# Fitting a nanobody to the helices of a repeat protein

The surface this nanobody covered was a helical patch on a cyanobacterial tetratricopeptide repeat protein. Small alanines lay in the middle, bordered by tyrosines and tryptophans, with an aspartate at either end.

Target sequence: MSQQLPSITLQTSTAQMALSLLESGNYHQALQVFQQVADRDRTLDDSVNQAVCLLHLDQPEAALEICNQTLELSAAHPQAWLFKGVALYRLGQYDEAYACYAQAAAIADQQTPHPTQRPWARCWQALKTVTKRFSA

Starting nanobody: EVQLAESGGGLVEPGGSLRLSCAASGRNLRFLVLGWGRQAPGKQRELVATITSSGSTNYVDSVKGRFTISRDNAKNTVYLQMNSLKPEDTAVYYCNALAEIGEYSFEYSWGQGTQVTVSS

Computed backbone of the complex, before any changes:
Amino acid sequence: MSQQLPSITLQTSTAQMALSLLESGNYHQALQVFQQVADRDRTLDDSVNQAVCLLHLDQPEAALEICNQTLELSAAHPQAWLFKGVALYRLGQYDEAYACYAQAAAIADQQTPHPTQRPWARCWQALKTVTKRFSA
Amino acid sequence: EVQLAESGGGLVEPGGSLRLSCAASGRNLRFLVLGWGRQAPGKQRELVATITSSGSTNYVDSVKGRFTISRDNAKNTVYLQMNSLKPEDTAVYYCNALAEIGEYSFEYSWGQGTQVTVSS
């Protein structure tokens, strides 16, 4: 009798493909794939990742709108706050942007209070990357 | 690099007042947002009030009308005036800062905390 180890099958969803493209810096392609995610399959994270693509493609108004819509559904989404702040910063609304960054950090701290603040660490790294490219 | 030094906690009767202070310091940095959070026994830490360098404030609903945050930008010091204190306000209060520590480099920090106890 052969003994078979459980097979691990990785299924890549449309959203998972878009995230992979985003993480490799293919922002235009990532945006196109995020836009193909069906509404019933779309998560809040998918919407925020679409906003990140828009920020990298110099479309801060569209990114702001998506972040606001996401926060209407969940005010406790730290990356939505972070990238709302980035969009506001790009639009010259600096005081409001700083308030958003602080809100993002506070929520992330509550959700991952131990030393690796992974949601905050990822948000922080993304903020550094985006702000460096678009510095005033 | 960021250093936060809190003071002003203590024991107070219900209806009383306390004023918390926090001196924020660090070399070659800008404090974009200063604030206060609190953690009651058995609960998660919550942000209570924030103030930006231009003076814009935000408060959690449970303290609106009772607490006032202010800052002195020359001293990088943030204050929390707490009036009409209730037993529910009993917590460790933490100073909080979002600082720009270099070009496109930020640090989000909490102080060590100061105990506020409101007892009948």

All structures and effects reported here came from computed predictions, not measurements. Residues are numbered sequentially along each chain, without an antibody numbering scheme.

At the start, the binder's CDR1 loop rested on target Tyr98 and Ala102, while CDR2 hydrogen-bonded to target Asp95. CDR3 stretched from the central alanines to target Trp124 and Thr131, and framework residues Arg45 and Trp110 met target Asp109. Each design below added binder mutations to the running best, initially this starting nanobody.

## CDR1 and target Tyr98

The first design put asparagine in place of Arg30 and lysine in place of Leu32, which seemed not to matter for predicted binding. Arg30 had only grazed target Tyr98, and Asn30 made no lasting contact. Lys32 lay against that ring as leucine had, probably because the carbon stretch of a lysine can stand in for a hydrophobic side chain. Neither mutation was kept.

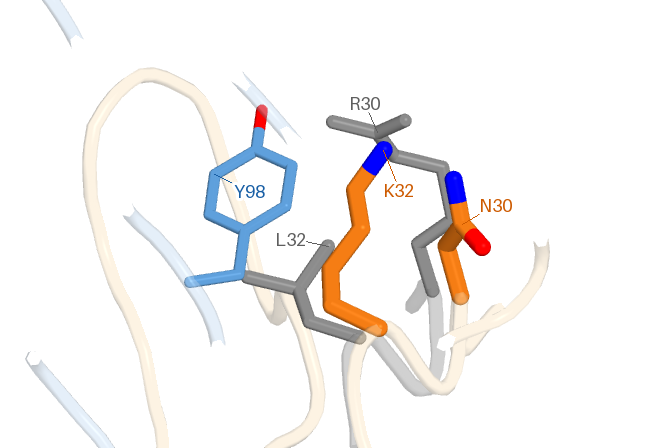
Lysine in place of Leu32 and asparagine in place of Arg30 near target Tyr98, with old side chains gray, new ones orange and target residues blue. Dashes in these pictures mark polar contacts in a single prediction; only those that persist from model to model count as bonds in the text.

With leucine in place of Arg30 and isoleucine in place of Leu32, the nanobody was predicted to bind more loosely. Both old residues had been near target Tyr98, but this design could not be placed reliably on the target, so there were no new contacts to explain the loss.

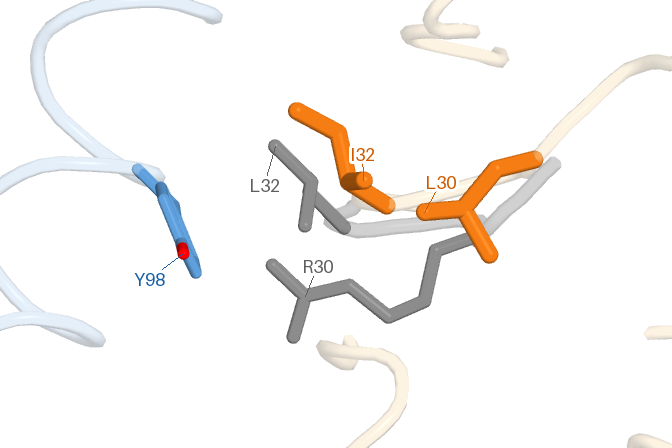
Isoleucine in place of Leu32 and leucine in place of Arg30, with target Tyr98.

Phenylalanine in place of Leu32, with asparagine in place of Ser105, left a weaker predicted binder. Leu32 had leaned on target Tyr98, whereas Ser105 had only brushed target Trp124. A bulky ring may have fitted poorly at position 32, though the new pose was too uncertain to tell.

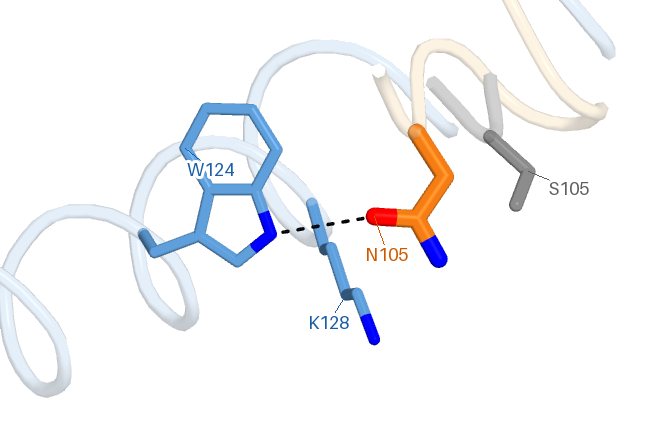
Asparagine in place of Ser105, with target Trp124 and Lys128.

A design with glycine in place of Arg30 and leucine in place of Glu100 was expected to fall behind the running best. Arg30 had made little contact and Glu100 none that lasted, and no dependable pose emerged to account for the result. The starting nanobody remained the running best.

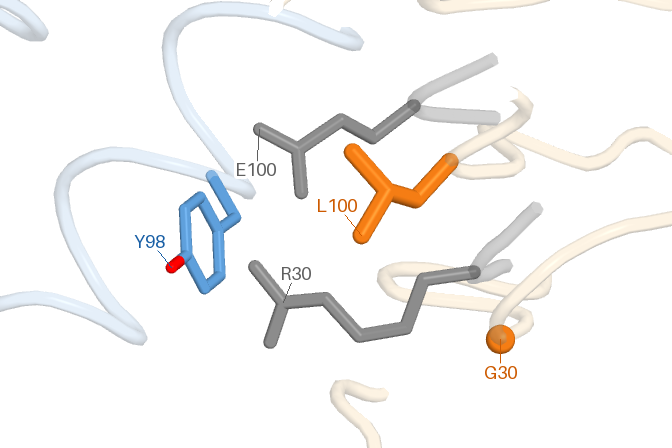
Glycine in place of Arg30 and leucine in place of Glu100, with target Tyr98.

## CDR2, CDR3 and the central helix

Lysine in place of Asn58 and threonine in place of Glu107 seemed to help predicted binding. Neither original residue had a steady partner. Lys58 now just reached target Ala99, Thr107 made no lasting contact, and binder Tyr108 lost its packing against target Trp120. These contacts hardly explained the gain, although the more positive charge may have suited a helix bearing aspartates. Both mutations were carried forward.

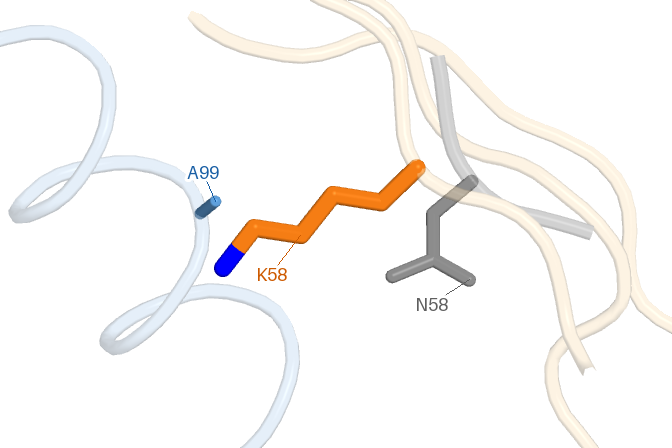
Lysine in place of Asn58, with target Ala99.

Once alanine was put in place of Leu98 and arginine in place of Ser105, modelled binding became far looser, and the pair was dropped. Binder Leu98 had covered target Ala102 and Trp124, while Ser105 had skimmed target Lys128. No reliable pose remained. Trimming the leucine plausibly hollowed out the hydrophobic center, but the arginine may also have contributed.

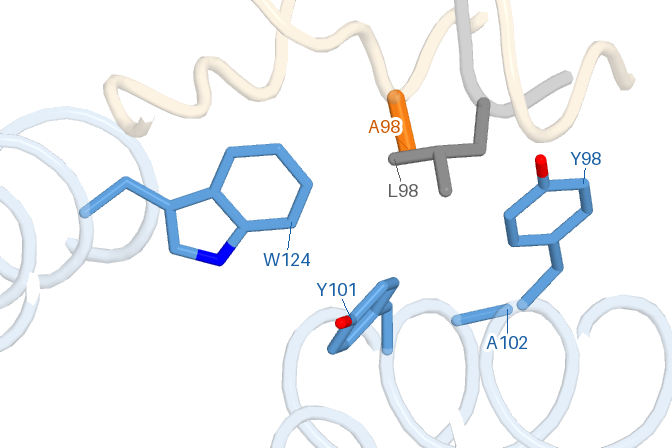
Alanine in place of binder Leu98, with target Tyr98, Tyr101, Ala102 and Trp124.

Glycine in place of Ser54 and glutamine in place of Ser105 made a far stronger predicted binder, the new running best. Ser54's hydrogen bond to target Asp95 gave way to one from the glycine backbone, perhaps because glycine let the turn settle around the carboxylate. The longer Gln105 packed against target Lys128, which serine had scarcely reached.

Elsewhere, binder Lys58 gained a hydrogen bond to target Gln103, and binder Leu98 and Tyr108 added packing on target Tyr101 and Asp109, respectively. Framework Arg45 let go of target Asp109 and Gln110, as did framework Leu47 of target Ala106, suggesting that those contacts were dispensable.

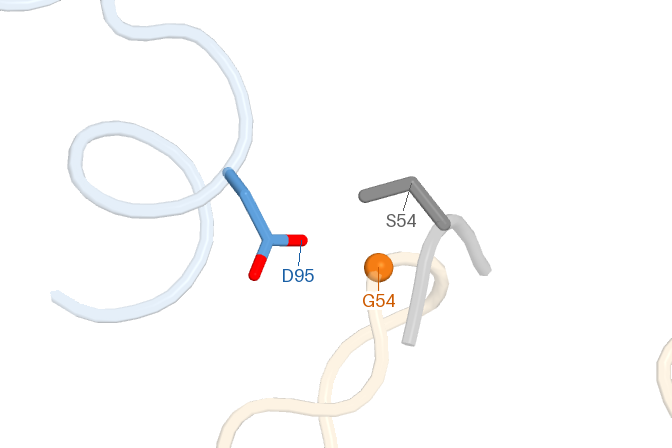
Glycine in place of Ser54, with target Asp95.

Restoring serine in place of Gly54 and asparagine in place of Lys58 put the next design behind the running best in the prediction. Ser54 still hydrogen-bonded to target Asp95, but its neighbors Thr52 and Ser56 no longer did, and the bond from position 58 to target Gln103 disappeared. A recovered salt bridge between binder Arg45 and target Asp109 apparently did not compensate. Gly54 and Lys58 stayed.

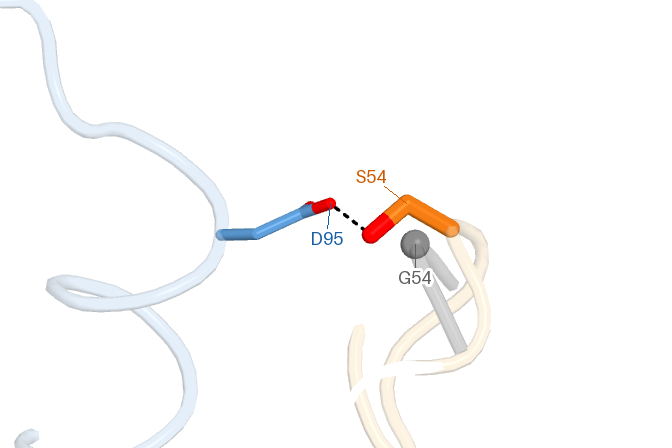
Serine in place of Gly54, with target Asp95.

## The CDR3 face and its neighbors

Isoleucine in place of Tyr104 and leucine in place of Phe106 seemed to hurt predicted binding badly. Tyr104 had rested on target Thr131, and Phe106 on target Tyr101 and Trp124. With both flat rings exchanged for branched side chains, the nanobody found no convincing pose, and the design was set aside.

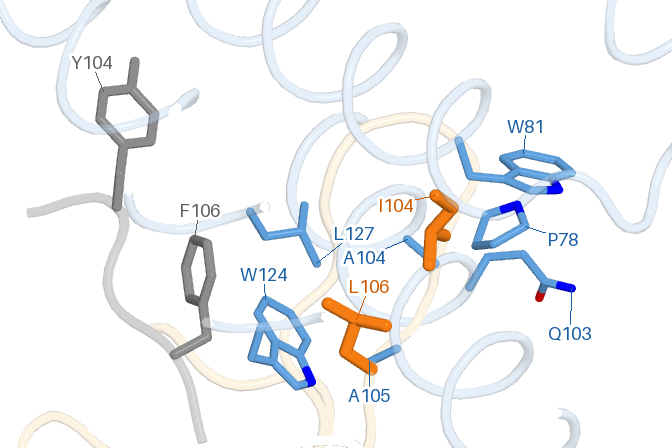
Isoleucine in place of Tyr104 and leucine in place of Phe106, overlaid on the earlier pose, with target residues including Trp81, Trp124 and Leu127.

With asparagine in place of Thr52 and glutamate in place of Tyr104, the nanobody was predicted to bind far more loosely and could not be positioned with confidence. Thr52 had both hydrogen-bonded to target Asp95 and packed against it and target Ala99. Asparagine may have been unable to do both jobs, or a negative charge may have been unwelcome near target Thr131. Neither mutation was kept.

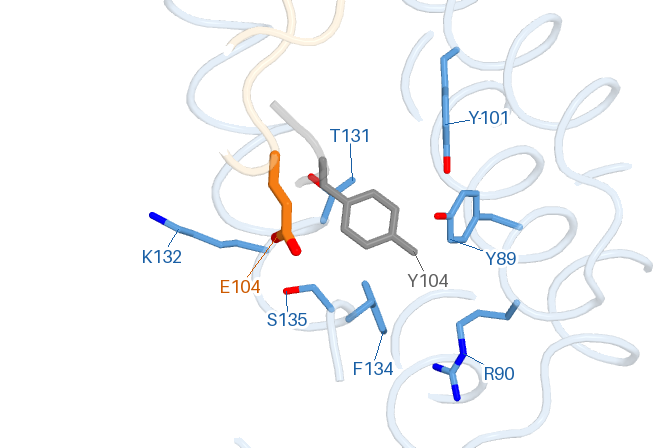
Glutamate in place of Tyr104, overlaid on the earlier pose, with target residues including Tyr89, Arg90 and Thr131.

Histidine in place of Tyr104 and leucine in place of Phe106 left an about equally good predicted binder, so the running best stood. His104 only brushed target Lys128, while Leu106 kept phenylalanine's partners, target Tyr101 and Trp124, and added target Leu127. This design differed from the Ile104 design only at position 104, tying that earlier loss to isoleucine, at least alongside Leu106. Its branching next to the backbone may have distorted the loop.

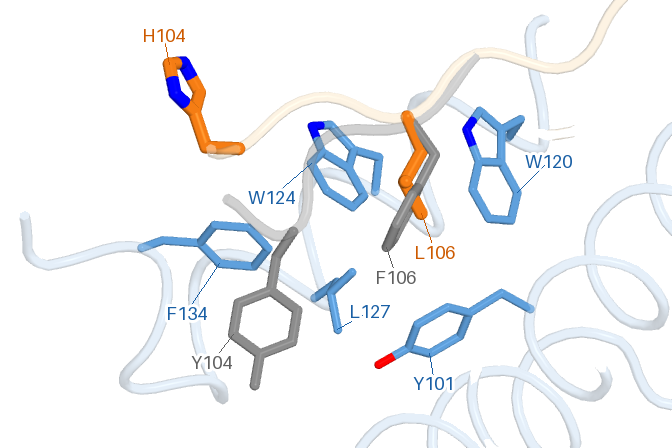
Histidine in place of Tyr104 and leucine in place of Phe106, with the old binder overlaid on the new pose near target Tyr101, Trp124 and Leu127.

Returning asparagine in place of Lys58 and glutamate in place of Thr107 was expected to come out level with the running best, and was not adopted. The hydrogen bond to target Gln103 vanished, and position 107 traded a glancing contact with target Trp120 for one with target Trp124. Binder Arg45 regained its salt bridge, and binder Phe106 made a backbone hydrogen bond to target Trp124. Since Lys58 could be spared here, the earlier double reversion probably suffered mainly from losing Gly54.

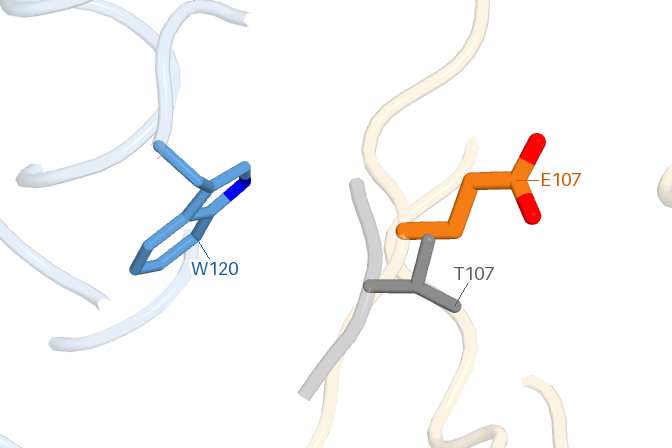
Glutamate in place of Thr107, with target Trp120.

Isoleucine in place of both Val33 and Leu98 appeared to do great harm to predicted binding, and both mutations were discarded. The two original residues had converged on target Ala102, amid the target's aromatic rings. No trustworthy pose emerged, but such a snug site may have had little room for an extra carbon or a relocated branch.

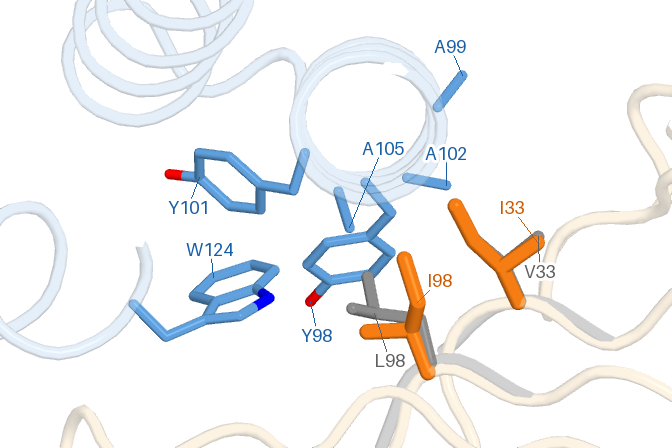
Isoleucine in place of binder Val33 and Leu98, overlaid on the earlier pose, with target residues including Tyr98, Tyr101, Ala102 and Trp124.

Once phenylalanine stood in place of Tyr104 and lysine in place of Tyr108, modelled binding was much looser. Tyr108 had spread across target Ala105, Ala106, Asp109 and Trp120, whereas lysine packed only on target Ala105 and formed a salt bridge with target Asp109. The pose shifted, taking Phe104 from target Thr131 to target Leu55, His56 and Val86, and parting binder Thr52 from target Asp95. A charge pair may have been a poor substitute for a broad ring, though either mutation could have driven the shift. Both tyrosines stayed.

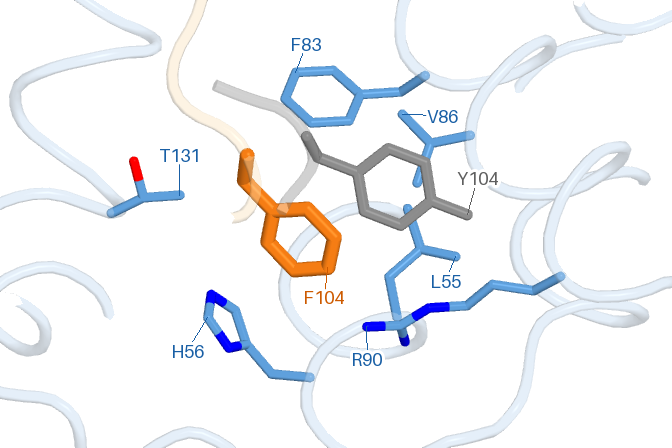
Phenylalanine in place of Tyr104, with the old binder overlaid on the new pose near target Leu55, His56, Val86 and Thr131.

## CDR1 alongside CDR3

Isoleucine in place of Leu32 and arginine in place of Tyr104 left predicted binding about as good as before. Ile32 kept the contact with target Tyr98. Arg104 still lay against target Thr131, and also packed against and hydrogen-bonded to target Tyr89. Its flat guanidinium group may have substituted for the ring, but the running best did not change.

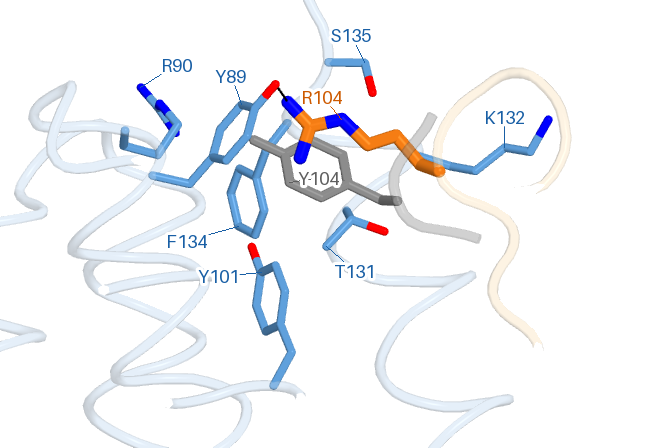
Arginine in place of Tyr104, with target residues including Tyr89 and Thr131.

A design with proline in place of Leu32 and tyrosine in place of Ile101 was predicted to come out ahead of the running best, and replaced it. Pro32 still rested on target Tyr98, and binder position 101 had no steady contact before or after. However, binder Glu100 now packed against target Tyr98 and hydrogen-bonded to it, while binder Tyr104 reached target Leu127. Either mutation may have helped indirectly by shaping the loops.

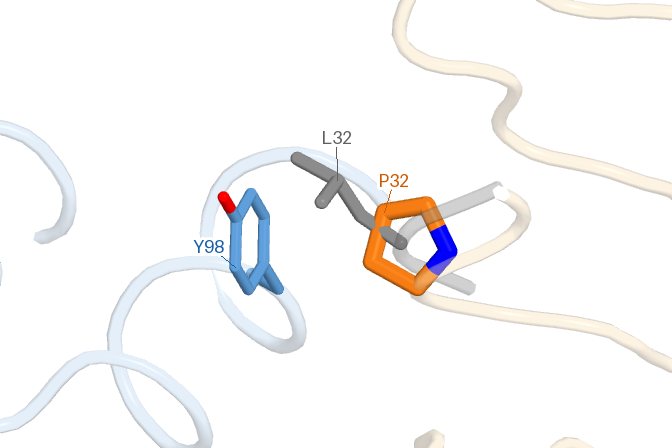
Proline in place of Leu32, with target Tyr98.

## The whole interface

That last design was the best overall, predicted to bind far better than the start, with moderate confidence in its modelled interface. It carried Pro32, Gly54, Lys58, Tyr101, Gln105 and Thr107.

Final nanobody: EVQLAESGGGLVEPGGSLRLSCAASGRNLRFPVLGWGRQAPGKQRELVATITSGGSTKYVDSVKGRFTISRDNAKNTVYLQMNSLKPEDTAVYYCNALAEYGEYQFTYSWGQGTQVTVSS

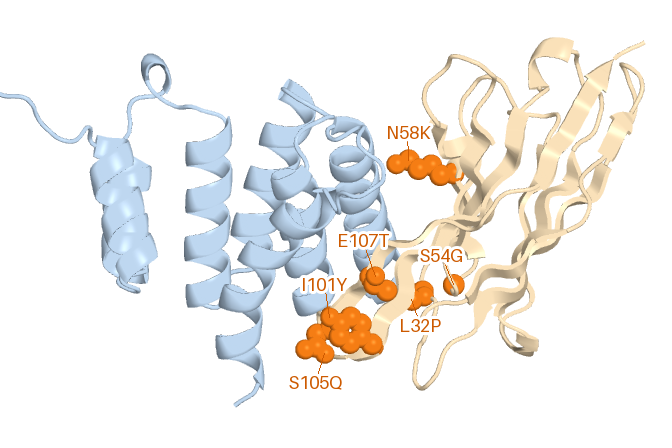
The final complex, with the target pale blue, the binder pale orange and side chains that differ from the start as orange spheres.

The predictions favored a closely fitted hydrophobic center: binder Val33 and Leu98 over target Ala102, phenylalanine or leucine at binder position 106 against target Tyr101 and Trp124, and binder Tyr108 across target Ala105 and Ala106. Polar anchors flanked it, with binder Thr52, Ser56 and the Gly54 backbone around target Asp95, and binder Trp110 bonded to target Asp109. Target Tyr98 accepted several partners at binder position 32, with proline in the best design. Binder position 104 accommodated tyrosine, histidine or arginine, all with flat groups capable of hydrogen bonding.

Because mutations came in pairs, most warnings are tentative. The predictions favored avoiding isoleucine or glutamate at binder position 104, lysine at 108, asparagine at 52, a return to serine at 54, leucine or glycine at 30, phenylalanine at 32, and changes of size or branching at 33 and 98.